# Shaping a nanobody against a DUF3168 domain-containing protein

A tryptophan sits among prolines and alanines in a loop of the target, a DUF3168 domain-containing protein. Such a residue offers a broad aromatic face, a ring nitrogen that can donate a hydrogen bond, and a backbone that can pair with another chain.

Target sequence: MAVGLQKLVRRALLSRLKADAALTALVPAASINPPGAPAWPFIVLRAPVTQRLKAACVNGGQGSWDVHAFAGPRLSGGAVVETAEDHAGSIGAAIETALADNWLALPAGSRARIRLSDIRLLTDGDPDHYHWFCQCNWRVLSA

Starting nanobody: DVQLQASGGGSVQAGGSLRLSCVASQNKLSGSLNGWYRQVPGSQRERVALIDSDNRDGAGSVEGRFTISRDNAKNSIYLQMNNLKPEDSAVYYCRAQIGPRYWGQGTQVTVSS

Every structure and binding outcome here comes from prediction rather than experiment. Residues are numbered sequentially along each chain, not by an antibody scheme. Each step changes the parent, the best nanobody so far, in or around its binding loops, CDR1 to CDR3.

## CDR3 and the tryptophan loop

Step 1 is R56T + R101N, in CDR2 and CDR3. The starting design cannot be placed reliably on the target, so neither arginine has assignable contacts. The result is a large predicted gain, and this variant becomes the parent. N101 rests against target W40, while T56 makes no lasting contact. Shedding long, positive side chains may ease the approach, though either change could be responsible.

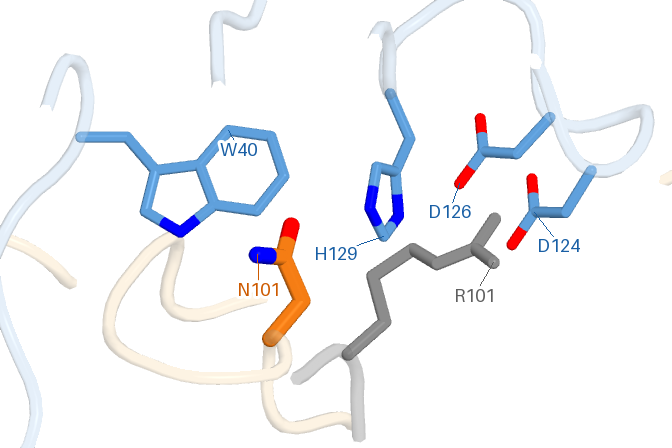
R101N near target W40, D126 and H129, with the old side chain gray, the new one orange and target residues blue. The close-ups each come from a single predicted structure, whose polar contacts are dashed; the text goes by what most predictions agree on, which may be fewer bonds.

Step 2 is Q97Y + G99W, both in CDR3. Q97 lies against target W40, pairs with its backbone and hydrogen-bonds to the backbone of target D128. The G99 backbone bonds to target W40 and to the backbone of target P38. Predicted affinity decreases, and the parent stays. Y97 adds packing on target G72, P73 and D128. W99 meets target P38 and F42 but loses the W40 bond, while binder I98 and A59 give up packing. These losses may outweigh the added surface.

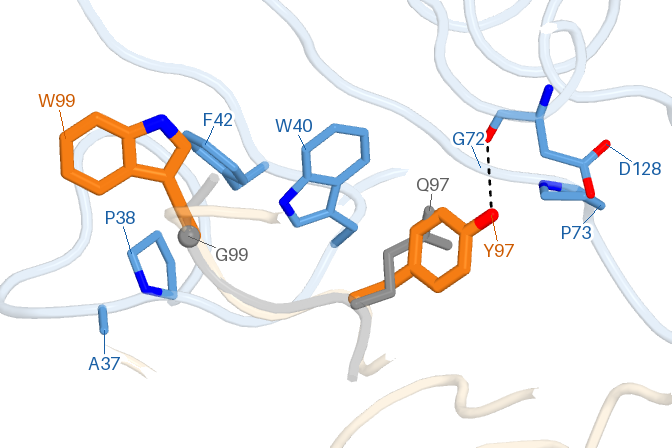
Q97Y + G99W with target P38, W40, F42, P73 and D128.

Step 3 makes S32D + I98N. S32, in CDR1, only grazes target A39, whereas I98 lies along target A37, P38 and A39. The pair is computed to be strongly unfavorable. No reliable complex emerges, perhaps because a polar amide suits this nonpolar stretch poorly, although the new charge could also contribute.

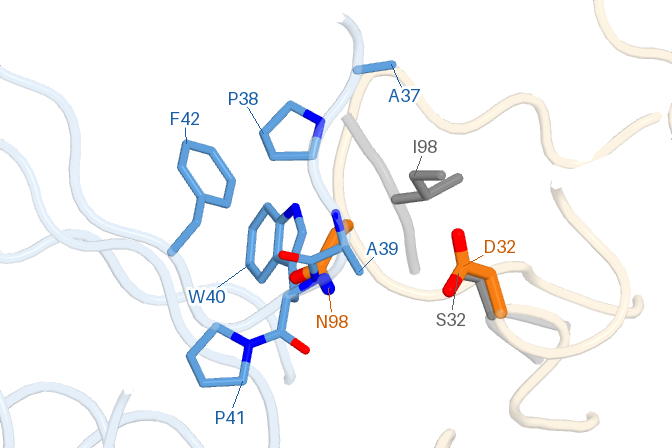
S32D + I98N overlaid on the parent's pose, beside target A37 through F42.

Step 4, I98V + G99I, alters that same isoleucine and the glycine bonded to target P38 and W40. It brings a large predicted loss, and the docking becomes uncertain. Valine has less reach, and branched isoleucine may resist a backbone shape that glycine adopts easily.

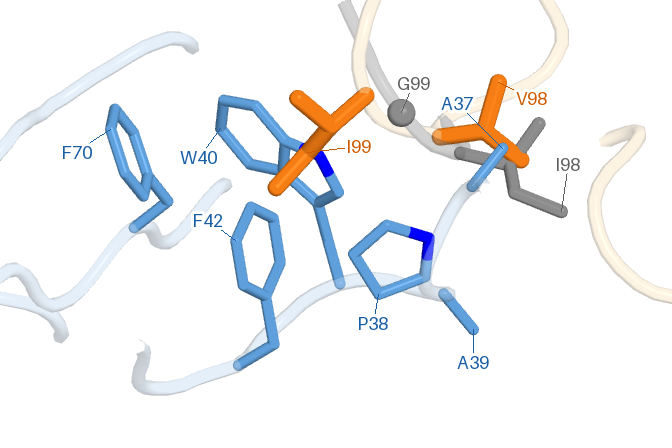
I98V + G99I overlaid on the parent's pose, near target A37, P38, W40 and F42.

## CDR2 and CDR3 across the site

Step 5 combines L50Y + N101G. L50, in CDR2, sits against target P73 and L75, and N101 against target W40. The variant underperforms badly in silico, with no dependable placement. Tyrosine may be too bulky for the leucine's space, and glycine leaves no side chain to meet the tryptophan.

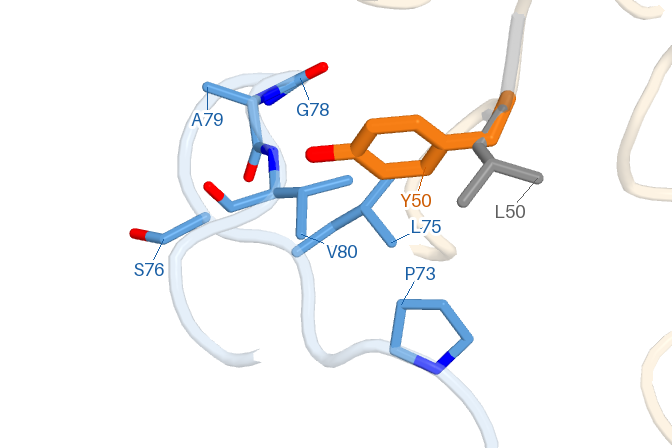
L50Y overlaid on the parent's pose, near target P73, L75 and V80.

Step 6 is D52N + Q97T. D52 touches target L75, while Q97 spans target W40 and D128. Predicted affinity decreases sharply, and the binding geometry is unresolved. Threonine is probably too short to cover the glutamine's span, but neutralizing D52 may matter too.

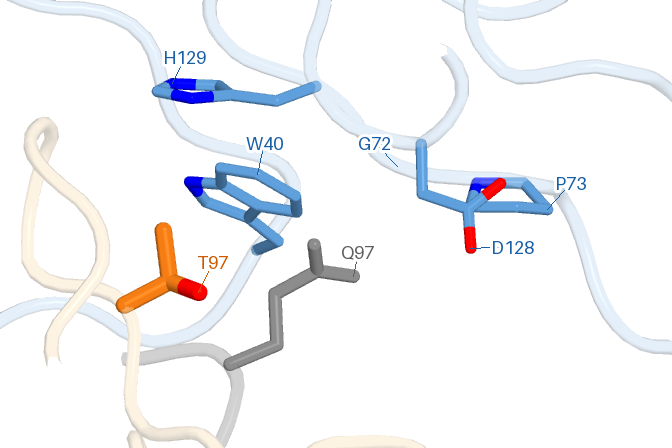
Q97T among target W40, G72, P73 and D128.

Step 7 introduces I51F + I98S. I51 only brushes target L75, and I98 covers target A37 through A39. A large predicted loss follows, without a credible docked arrangement. Serine, like asparagine and valine before it, offers less nonpolar surface at position 98, while phenylalanine might disturb the nanobody's own packing.

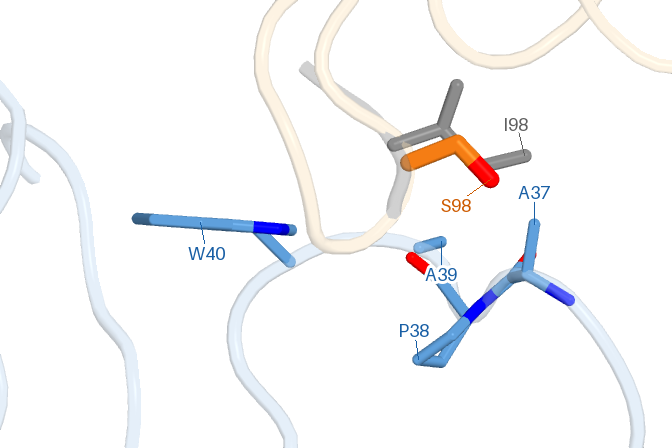
I98S overlaid on the parent's pose, beside target A37 through W40.

Step 8, I51T + R95Y, replaces the same lightly engaged isoleucine and the CDR3 arginine that forms a salt bridge with target D126. This combination is computed to be highly unfavorable, and its interface cannot be assigned. Tyrosine cannot supply the positive charge, which is a plausible cause, though not one tested alone.

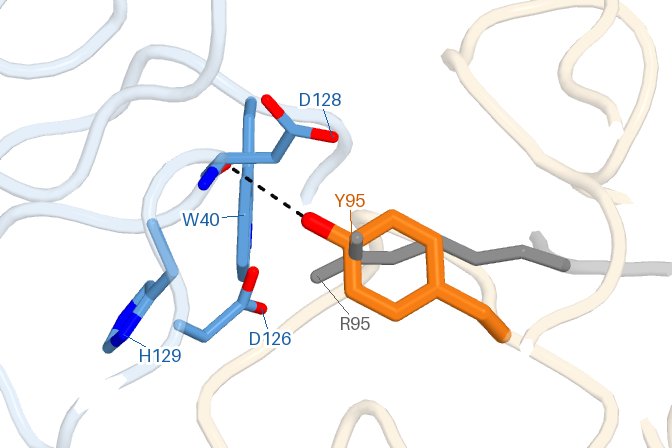
R95Y near target W40, D126, D128 and H129.

Step 9 is D57A + Q97Y. D57, in CDR2, has no persistent target contact, while Q97 engages target W40 and the D128 backbone. Predicted affinity increases greatly, and both changes join R56T + R101N in the new parent.

Y97 preserves the glutamine's interactions and extends onto target G72 and P73. Binder L33 now meets target L75, although I98 loses its packing on target P38 and A39. The aromatic ring plausibly bridges neighboring target loops. A57 still makes no regular contact, so any benefit from removing its charge would be indirect. Q97Y also appeared in step 2 with a different partner and the opposite outcome, so the credit belongs to the pair.

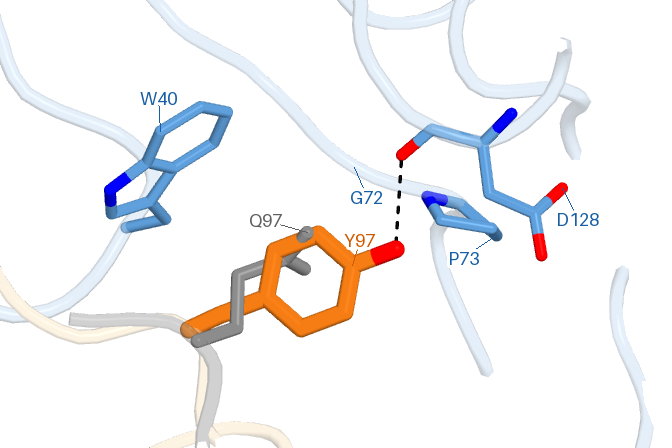
Q97Y with target W40, G72, P73 and D128.

## The binding loops and the edges of the site

Step 10 makes K28T + Y97V. K28, in CDR1, skims target A37, and Y97 contacts target W40, G72, P73 and D128. The outcome is a large predicted loss, with no trustworthy pose. Valine echoes threonine in step 6, suggesting that short, branched side chains cannot fill the space at position 97.

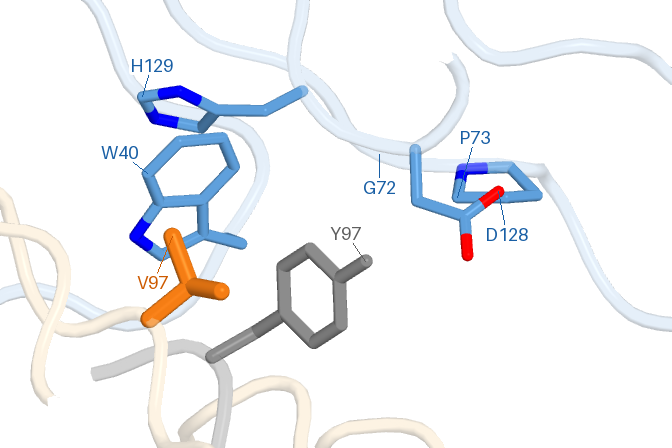
Y97V among target W40, G72, P73 and D128.

Step 11 is N55D + G99W. N55, in CDR2, has no stable partner on the target, while G99 bonds to target P38 and W40. The design underperforms in silico by a wide margin. Yet D55 packs against target L75 and S76 and bonds to the backbones of target G77 and G78, and W99 touches target P38, W40 and F42. The added contacts do not explain the result, though the backbone bond from position 99 to W40 again disappears.

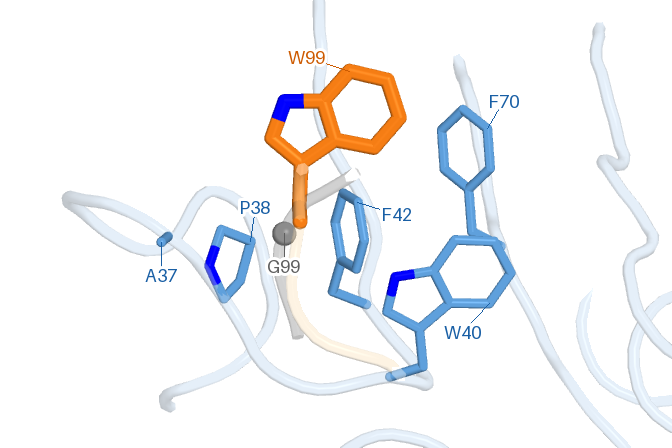
G99W near target P38, W40, F42 and F70.

Step 12 pairs D52N + G99W, changing the aspartate against target L75 and the glycine beside target P38 and W40. Predicted affinity decreases steeply, and no convincing complex forms. Both changes have featured in earlier losses, so lost charge and added bulk are both possible causes.

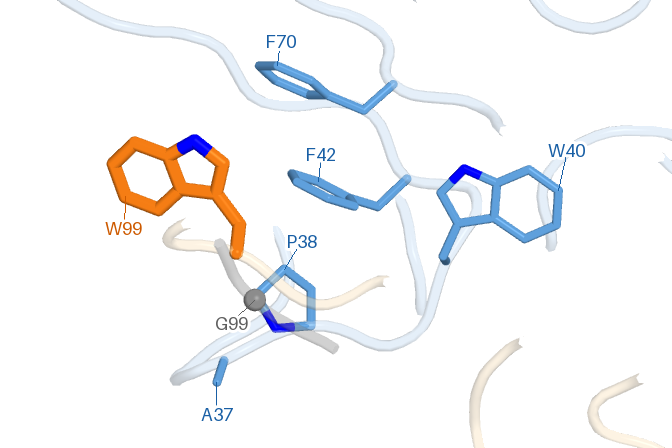
G99W beside target A37, P38, W40 and F42.

Step 13 is N34L + G99W. N34, in CDR1, lacks a consistent target contact, and G99 makes its backbone bonds to the tryptophan loop. The pair is computed to be very unfavorable, leaving the orientation undefined. Every replacement of G99 has accompanied a loss, which suggests that bulk fits poorly here, although a second change is always present.

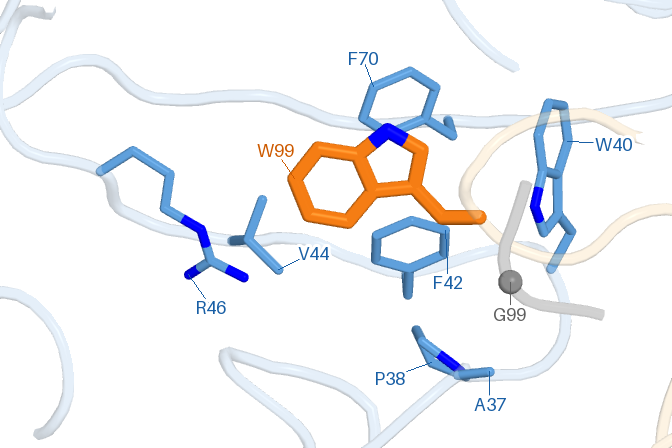
G99W with target P38, W40, F42, V44 and R46.

Step 14, G31T + S32F, enlarges CDR1 residues that lie just within reach of target A39. It produces a large predicted loss. F32 settles against A39, while T31 finds no steady partner. These contacts leave the loss unexplained, though strain within CDR1 is possible.

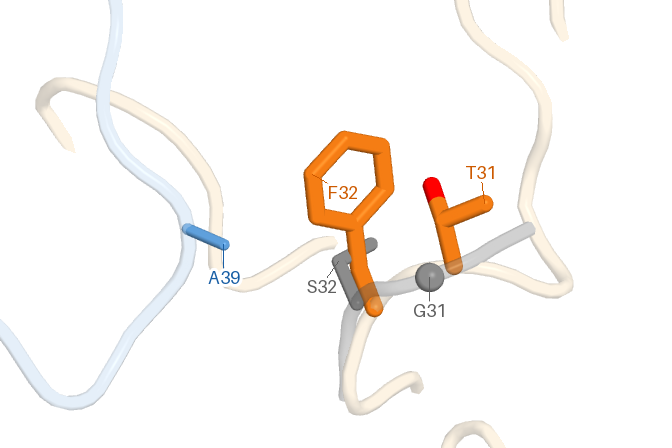
G31T + S32F beside target A39.

Step 15 is Y97F + N101A. Both old residues lean on target W40, and Y97 also reaches target G72, P73 and the D128 backbone. Predicted affinity is essentially unchanged, and the parent is retained. F97 keeps the ring contacts and backbone pairing, exchanging the D128 hydrogen bond for packing, and A101 still touches W40. The tyrosine hydroxyl and asparagine amide therefore seem dispensable, unless the changes offset each other.

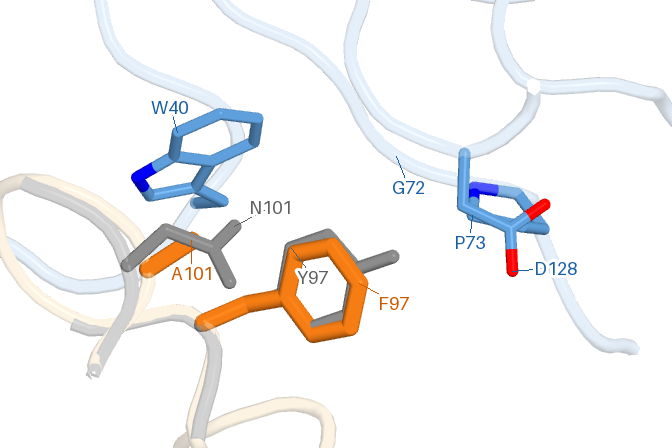
Y97F + N101A with target W40, G72, P73 and D128.

## The whole interface

The best design is that of step 9, carrying R56T + D57A + Q97Y + R101N. It far outperforms the start in silico, and its interface is modelled with confidence.

Final nanobody: DVQLQASGGGSVQAGGSLRLSCVASQNKLSGSLNGWYRQVPGSQRERVALIDSDNTAGAGSVEGRFTISRDNAKNSIYLQMNNLKPEDSAVYYCRAYIGPNYWGQGTQVTVSS

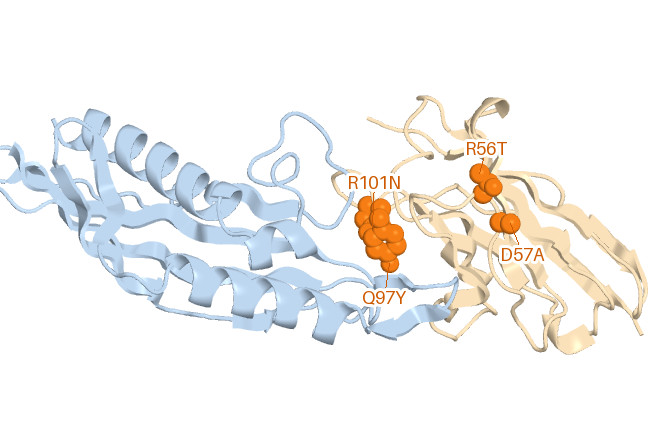
The final complex, with the target pale blue, the binder pale orange and side chains that differ from the start as orange spheres.

The predictions favor a CDR3 fitted around target W40. That means an aromatic ring at binder position 97 reaching target G72 and P73, isoleucine at 98 against target A37, glycine at 99 for close backbone bonding, and a compact asparagine or alanine at 101.

On one flank, binder L33, L50 and D52 gather around target L75, with A59 against target G78. On the other, positive side chains meet an acidic loop: binder R95 pairs with target D126, and framework R47 with target D128, which also takes a hydrogen bond from framework Y37.

Because changes came in pairs, advice on single positions remains inference. The predictions argue against bulk at binder positions 50 and 99, short branched residues at 97, smaller or polar residues at 98, enlarging 31 and 32, and removing the charge at 52 or 95. They favor preserving the backbone bonds to the tryptophan loop over simply adding contacts.